# Nanobody design against a Mannheimia PTS IIB component

The target was the glucose-like IIB component of a Mannheimia sugar phosphotransferase system (PTS), possibly just one domain of the protein.

Target sequence: MFFTKHQVKQGGATHPLTKKENSMSNSLTDKALVVIAALGGKENIVDVYSCITRLRVEVKNTQIVEWDKIKSVGALGVVTSGSVIQSIFGSEAEHYRDEIKRILNI

Starting nanobody: QVQLVESGGGLVQAEGSLRLSCLVSGDPQNAVDMGWYRQAPGKQREFVARIDNYGSTTYADSVRGRFTISKDNSKKTLYLQMGSLQPEDTAVYYCRLLGIRNYWGQGTQVTVSS

The predicted pose of the binder on its target:
Amino acid sequence: MFFTKHQVKQGGATHPLTKKENSMSNSLTDKALVVIAALGGKENIVDVYSCITRLRVEVKNTQIVEWDKIKSVGALGVVTSGSVIQSIFGSEAEHYRDEIKRILNI
Amino acid sequence: QVQLVESGGGLVQAEGSLRLSCLVSGDPQNAVDMGWYRQAPGKQREFVARIDNYGSTTYADSVRGRFTISKDNSKKTLYLQMGSLQPEDTAVYYCRLLGIRNYWGQGTQVTVSS
Repeated sequence: MFFTKHQVKQGGATHPLTKKENSMSNSLTDKALVVIAALGGKENIVDVYSCITRLRVEVKNTQIVEWDKIKSVGALGVVTSGSVIQSIFGSEAEHYRDEIKRILNI
Repeated sequence: QVQLVESGGGLVQAEGSLRLSCLVSGDPQNAVDMGWYRQAPGKQREFVARIDNYGSTTYADSVRGRFTISKDNSKKTLYLQMGSLQPEDTAVYYCRLLGIRNYWGQGTQVTVSS
């Protein structure tokens, strides 16, 4: 069920020898999942790209985007240009782009 | 296959209370939040309340202090306790699950009469 306590159990280092998978799963992956959900989910996401400081996501419907959730994972700001949601993540922007594309298999 | 089914809507007098339920069936893998939205006739659907996996809640300003969102993991059910209801709260209320895929319920009608 989706109400499991993932963050509490993530604190355990179940795969210490697999640093990449565990580290990304505990912080970047969890934050990327929040960003995907806040953007309206896979069905609402048209394109994912980035610049130096911004994650840029074209969405189908901007009215279902949860702006405060994107800020809650660390975006300094969230702005729109038409249907493109721009989340200011600074140097992490490319990491979010890549992780979101990996999760969505795009 | 994930389905969200709302219940508990109905007709209530102003200042009254209602409790909405949303039963989740299936396995909504990688769910992050659940929430309630509403749509009054002739208006766009609007956010009401949201709760995350850790129990942290967020409310629209128009319902803060009157509505309480909660969940019961053992019953796979999301709740919205609505108090001090006003005619302006009349709408179809939708349950939403936020994750890799977003799911919406069919909606339940709440009508507040003066």

The site on the target included helical residues D30, L33, V34, I36, A37, K42, E43, D68, K69, I103 and L104, and loop residues M1 to F3, N22 to M24, G40, G41 and E66. Numbering is sequential along each chain, with no antibody scheme, and residues belong to the binder unless marked as the target's.

Every structure and outcome here was computed, and none was measured in an assay. Each mutant was made from, and compared with, the parent sequence, meaning the best design up to that point.

## 1. M34L, Y54W, N102I

M34 in CDR1 lay against target F2 and F3, while Y54 in CDR2 had no stable contact. N102 in CDR3 touched target G40 and hydrogen-bonded to the backbone of target A37 and G40. The three mutations made for a much worse predicted binder and were dropped. The mutant could not be placed reliably, so contacts offered no explanation.

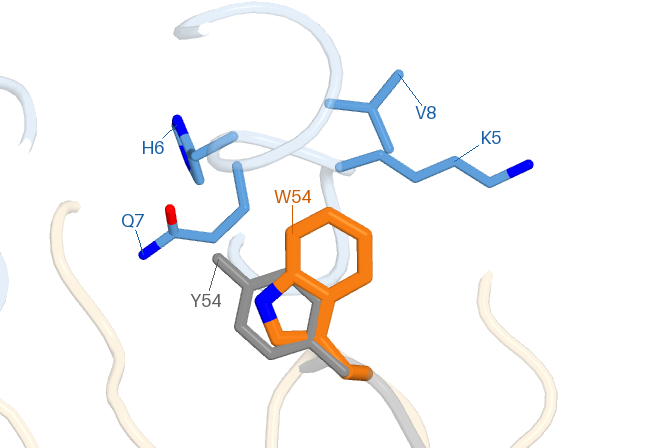
Y54W overlaid on the parent's pose near target K5, H6, Q7 and V8, with the old side chain gray, the new one orange and target residues blue. These views use one predicted model apiece and draw its polar contacts as dashes; some don't hold up in repeat predictions, and the text doesn't count them.

## 2. N53R, Y54W, I100V

In CDR2, N53 grazed target F2 and F3, and Y54 had no partner. I100 in CDR3 packed against target L33 and I103 and made a backbone hydrogen bond with target K42. Predicted binding dropped sharply, and the parent stayed.

R53 reached target F2, and W54 met target M24 and D30. V100 still held target K42 but lost both hydrophobic partners. Y37 lost its hydrogen bond to target E66, and R50 its salt bridges to target E66 and D68. These losses probably outweighed the gains.

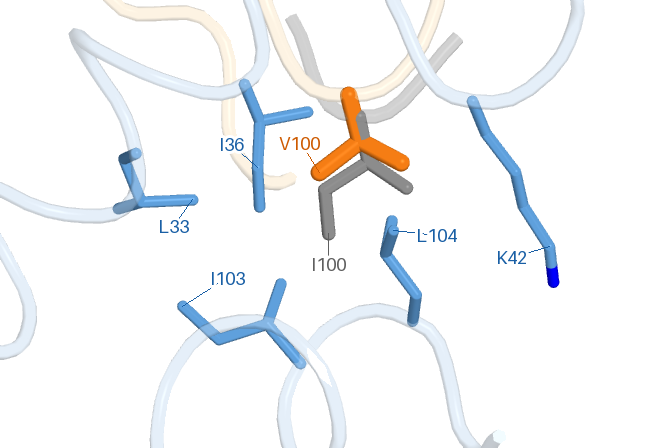
I100V among target L33, I36, K42, I103 and L104.

## 3. N30L, A31P, N53S

In CDR1, N30 rested on target L33 and A31 brushed target F2; N53 lightly touched target F2 and F3. After the mutations, predicted affinity was far lower, and none was kept.

No new side chain held a contact. The binder shifted, pulling M34 off target F2 and F3, and N73 off target F3. Proline may have distorted CDR1, though it was not tested alone.

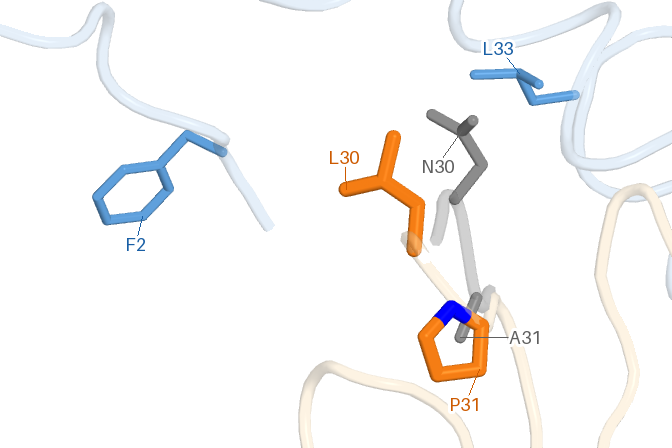
N30L and A31P beside target F2 and L33.

## 4. D33F, M34L, L97Y

D33 in CDR1 formed a salt bridge with target K69, M34 contacted target F2 and F3, and L97 in CDR3 had no lasting contact. The computed effect on binding was a large reduction, so the parent was retained. No dependable pose emerged. Phenylalanine cannot form a salt bridge, which may have contributed.

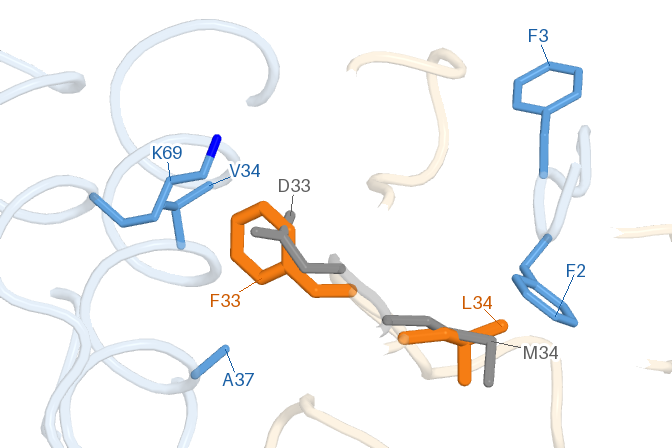
D33F and M34L with target F2, F3, V34, A37 and K69.

## 5. P28F, L98F, I100V

P28 in CDR1 skimmed target F2. In CDR3, L98 sat on target A37, and I100 contacted target L33, K42 and I103. This mutant was predicted to bind much more weakly than the parent and was discarded.

F28 gained nothing, F98 covered target A37 and E66, and V100 kept only its backbone bond. The binder moved toward target Q63 and I64, losing contacts with target F2, F3 and L33. Extra bulk at 98 may have encouraged the move.

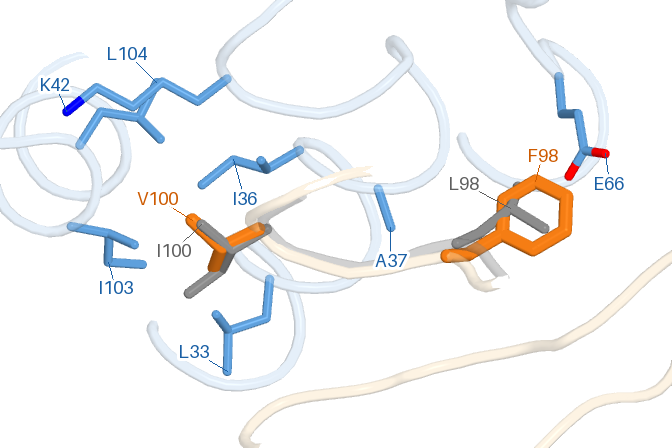
I100V and L98F with target L33, I36, A37, K42, E66, I103 and L104.

## 6. D33Q, R50H, N53V

D33 paired with target K69. R50 in CDR2 lay against target E66 and K69, forming salt bridges with target E66 and D68, and N53 grazed target F2 and F3. The computed verdict was strongly detrimental, and the parent stood.

Q33 hydrogen-bonded to target K69, H50 hardly reached it, and V53 packed against target F2. Y37 also lost target E66. Removing charge pairs from this region probably cost more than scattered new contacts returned.

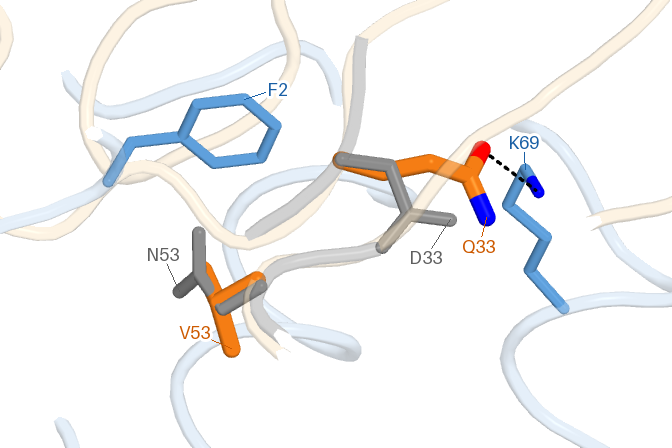
N53V and D33Q near target F2 and K69, with the parent overlaid on the mutant's pose.

## 7. Q29S

Q29 in CDR1 had no consistent target contact. Q29S made for an essentially unchanged predicted binder and was not adopted. S29 touched target M1, and K71 and W104 gained contacts, while V32 left target L33 and L98 left target A37. The gains and losses apparently cancelled.

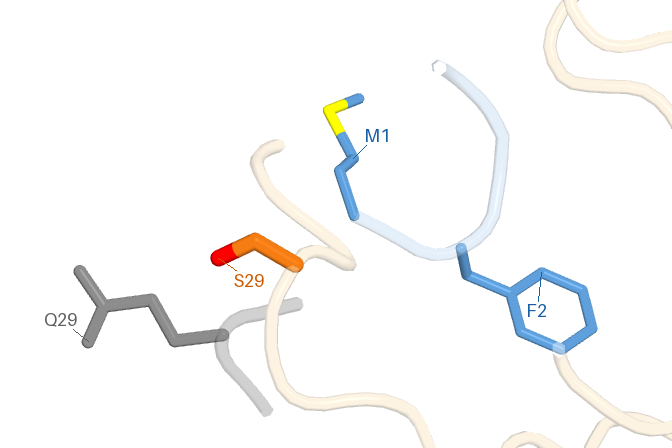
Q29S near target M1 and F2, with the parent overlaid on the mutant's pose.

## 8. I100V

I100 combined packing against target L33 and I103 with its backbone bond to target K42. With I100V alone, predicted binding dropped, and isoleucine stayed.

Valine preserved the bond but lost the packing, and the contacts of N73 with target F3 and L98 with target A37 also went. One carbon shorter, valine probably could not reach the hydrophobic patch. This likely explained part of the losses in mutants 2 and 5.

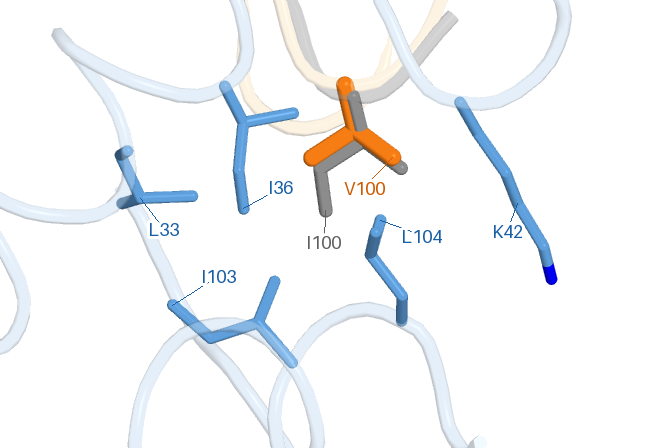
I100V with target L33, I36, K42, I103 and L104.

## 9. N30I, G99T, I100Y

N30 touched target L33, G99 in CDR3 skirted target I36, A37 and G41, and I100 contacted target L33, K42 and I103. Modelled affinity was far lower afterward, and the mutant was set aside. It had no trustworthy pose, so crowding by the two larger CDR3 residues remained only a guess.

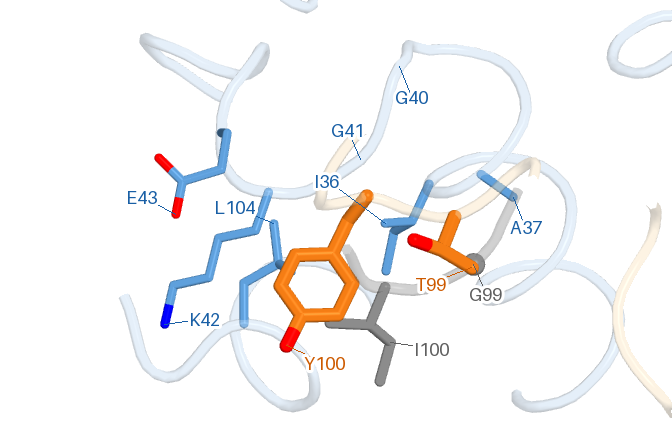
I100Y and G99T overlaid on the parent's pose near target I36, A37, G40 to E43 and L104.

## 10. Y54W, L98A, N102I

Y54 had no partner, L98 rested on target A37, and N102 hydrogen-bonded to the backbone of target A37 and G40. The predicted effect on binding was an improvement, and this mutant became the parent sequence.

W54 spread over target S23, M24 and D30, while A98 only brushed target A37 and K69. I102 traded hydrogen bonds for packing against target G40 and G41, and I100 added packing against target K42. Broader surface contact plausibly helped, but no single mutation could be credited. Y54W and N102I had both been in mutant 1, so their companions mattered.

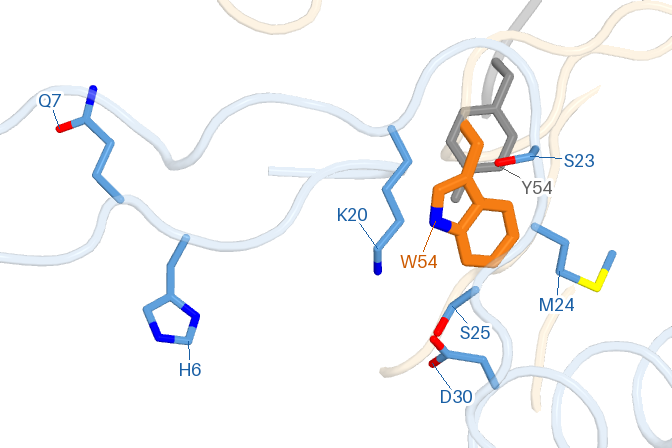
Y54W with target H6, Q7, K20, S23, M24, S25 and D30.

## 11. N53R

In the new parent, N53 made only glancing contact with target F2 and T4. The N53R mutant was predicted to be a stronger binder and replaced the parent.

R53 packed against target F2 and formed a salt bridge with target D30, and A31 also settled against target F2. Arginine probably suited this spot because its long chain can lie on an aromatic ring while its tip reaches an acid. In mutant 2, where it accompanied I100V, that bridge had not formed.

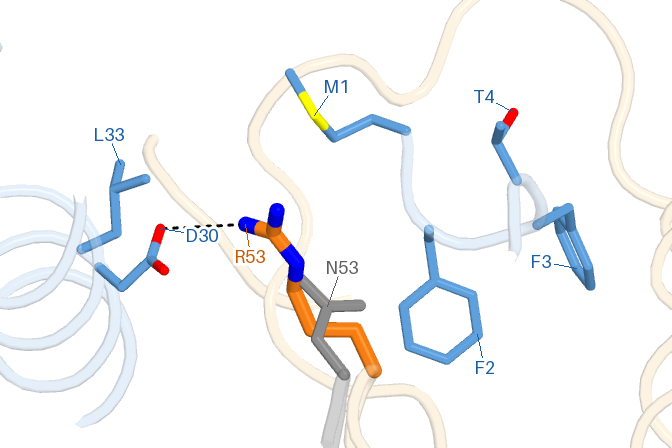
N53R with target M1 to T4, D30 and L33.

## 12. D33E

D33 held a salt bridge with target K69. The computed verdict on D33E was inconsequential, and aspartate stayed. E33 kept the bridge but approached the like-charged target E66, while R50 lost its bridge to target E66 and its packing against target K69. Keeping the negative charge may have been sufficient, with no benefit from extra length.

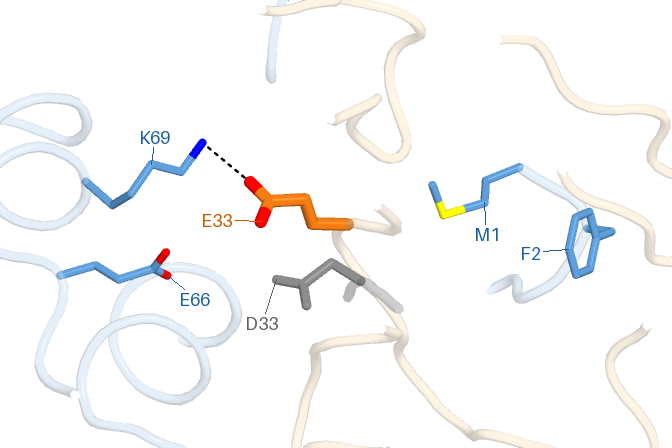
D33E with target M1, F2, E66 and K69.

## 13. R53N, I100V, I102S

R53 engaged target F2 and D30, I100 packed against target L33, K42 and I103, and I102 covered target G40 and G41. The mutations made for a far worse predicted binder and were not kept.

N53 touched target M1 and F2 without the salt bridge, V100 retained only its backbone bond, and S102 hydrogen-bonded to the backbone of target G40. W54 also left target D30 and V34. The result agreed with the single mutants at 53 and 100, leaving serine's share unclear.

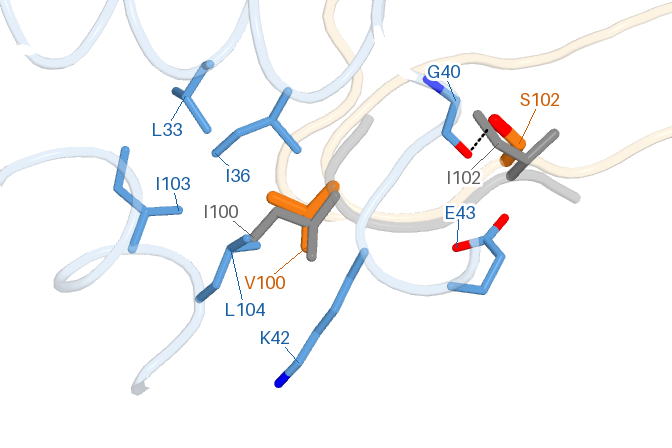
I100V and I102S with target L33, I36, G40, K42, E43, I103 and L104.

## 14. N30Y, V32H, W54G

N30 touched target L33, V32 in CDR1 lay on target L33 and V34, and W54 contacted target D30 and V34. Predicted binding fell steeply, leaving the parent in place. No reliable pose was found. Bulkier CDR1 residues against the helix, or removal of the tryptophan ring, could each have been responsible.

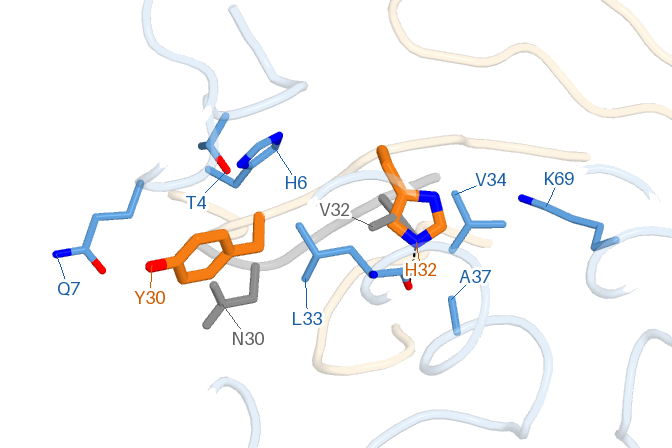
V32H and N30Y with target T4, H6, Q7, L33, V34, A37 and K69.

## 15. M34L, T58K, R101H

M34 lay against target F2 and F3, T58 in CDR2 had no stable contact, and R101 in CDR3 formed a salt bridge with target E43. After these mutations, predicted affinity was higher, and all three entered the parent sequence.

L34 kept both phenylalanine contacts, and K58 added a salt bridge with target D68. H101 packed against target K42 and E43 and hydrogen-bonded to the latter. The new charge pair and packing were plausible contributors, though neither was isolated. M34L, also present in mutants 1 and 4, was evidently tolerated here.

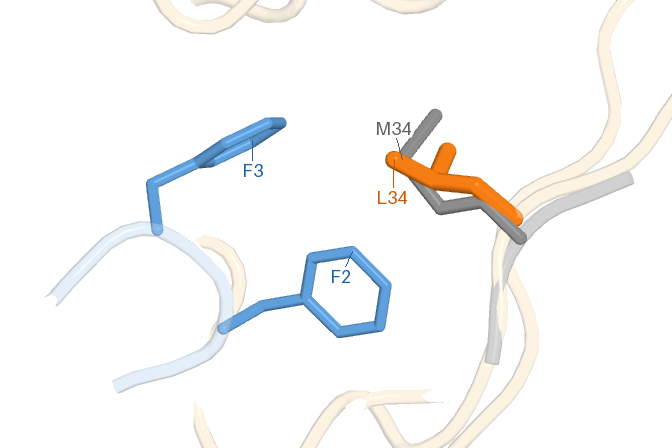
M34L against target F2 and F3.

## 16. G99P

G99 passed lightly over target I36, A37 and G41. The modelled effect of G99P on binding was a large reduction, so glycine stayed.

P99 pressed against target L33 and A37, but the binder shifted: N30 and V32 lost target L33, and A31 lost target F2. Proline's rigid ring probably displaced CDR1, suggesting that this position needed to be small or flexible.

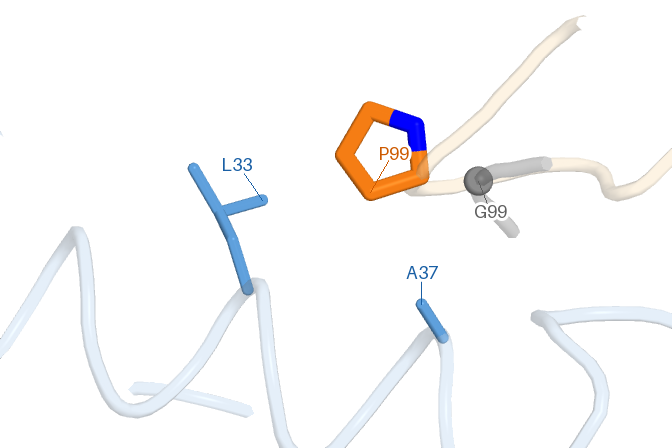
G99P beside target L33 and A37.

## 17. I51V, D52G, A98K

I51 and D52 in CDR2 both grazed target F2, and A98 brushed target A37 and K69. The mutant was predicted to be a much weaker binder than the parent and was dropped.

V51 and G52 remained marginal to the interface. K98 packed against target A37, hydrogen-bonded to its backbone and formed a salt bridge with target E66. However, D33 and R50 both lost target K69. The new lysine may have upset this charged cluster, or the CDR2 mutations may have altered that loop.

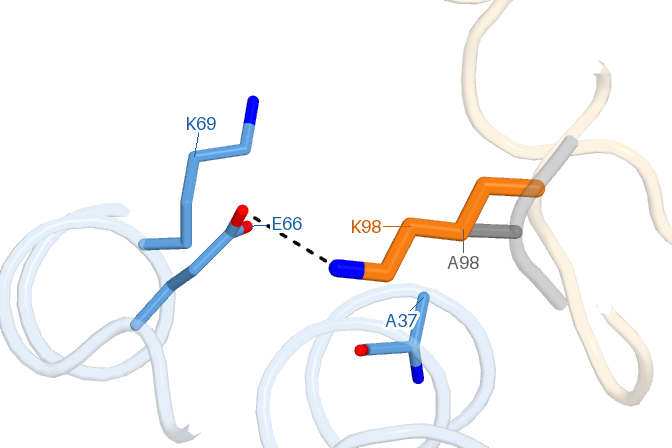
A98K with target A37, E66 and K69.

## 18. N30S

N30 rested against target L33. The computed verdict on N30S was neutral, and the parent was kept. Serine only just reached target L33, suggesting that asparagine's contact had contributed little.

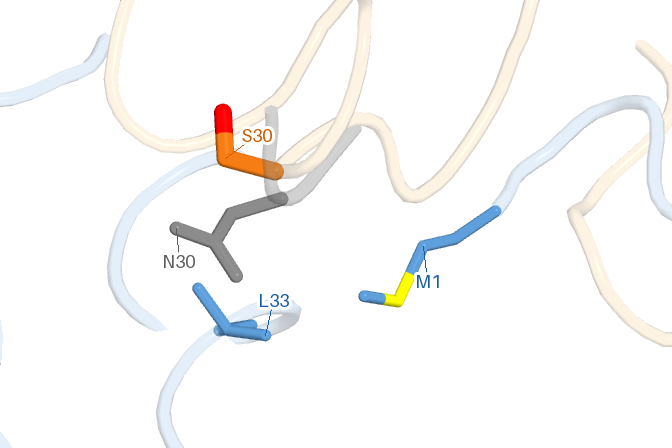
N30S near target M1 and L33.

## 19. D52K

D52 had only a faint contact with target F2. D52K made for a much worse predicted binder and was not adopted.

K52 grazed target V34, while R50 moved away from target K69 and K58 lost its salt bridge with target D68. Aspartate may have organized a CDR2 rich in positive charge (R50, R53 and K58). That would also fit the loss in mutant 17, which removed it.

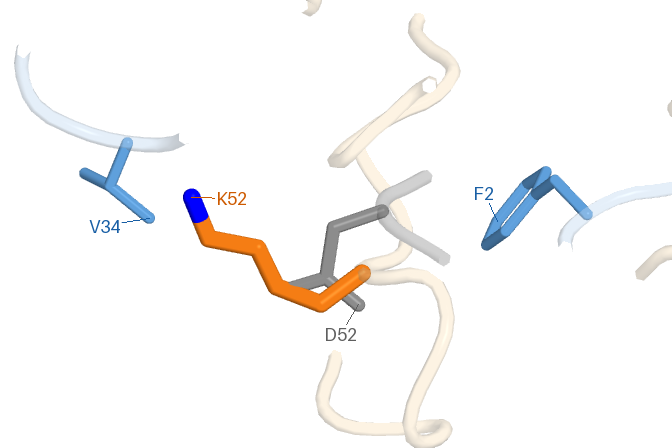
D52K near target F2 and V34.

## The best design

Mutant 15 was best overall, carrying M34L, N53R, Y54W, T58K, L98A, R101H and N102I. It was predicted to bind far better than the starting nanobody, with a confidently modelled interface.

Final sequence: QVQLVESGGGLVQAEGSLRLSCLVSGDPQNAVDLGWYRQAPGKQREFVARIDRWGSTKYADSVRGRFTISKDNSKKTLYLQMGSLQPEDTAVYYCRLAGIHIYWGQGTQVTVSS

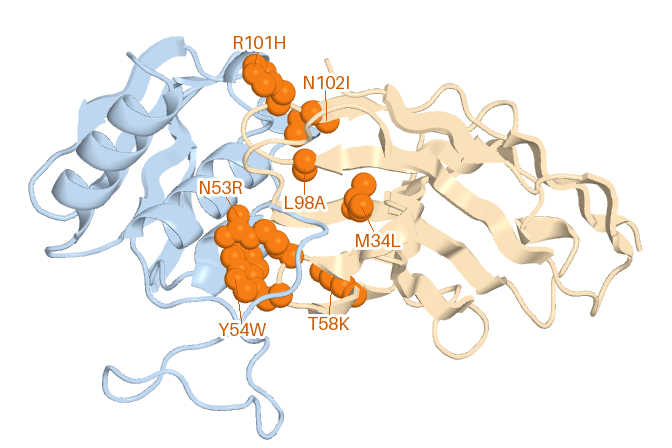
The final complex, with the target pale blue, the binder pale orange and side chains that differ from the start as orange spheres.

## What the target wants from a binder

The predictions favored hydrophobic coverage of two regions. Target F2 and F3 were held by A31, L34, R53 and several framework residues. The helical surface around target L33 took V32 and I100, with isoleucine long enough to reach target I103 while its backbone bonded to target K42.

Around these, the predictions favored complementary charges: arginine at 53 for target D30, an acid at 33 for target K69, and R96 and K58 for target E66 and D68. The clearest single gain came from R53. K58, a broad aromatic at 54, alanine at 98, histidine at 101 and isoleucine at 102 were supported only in combinations. Positions 29 and 30 tolerated serine.

The predictions argued against shortening I100, putting proline at 99 or reversing the charge of D52, even though G99 and D52 hardly touched the target. New contacts tended not to pay when they came with a shifted pose or broken charge pairs around target E66, D68 and K69.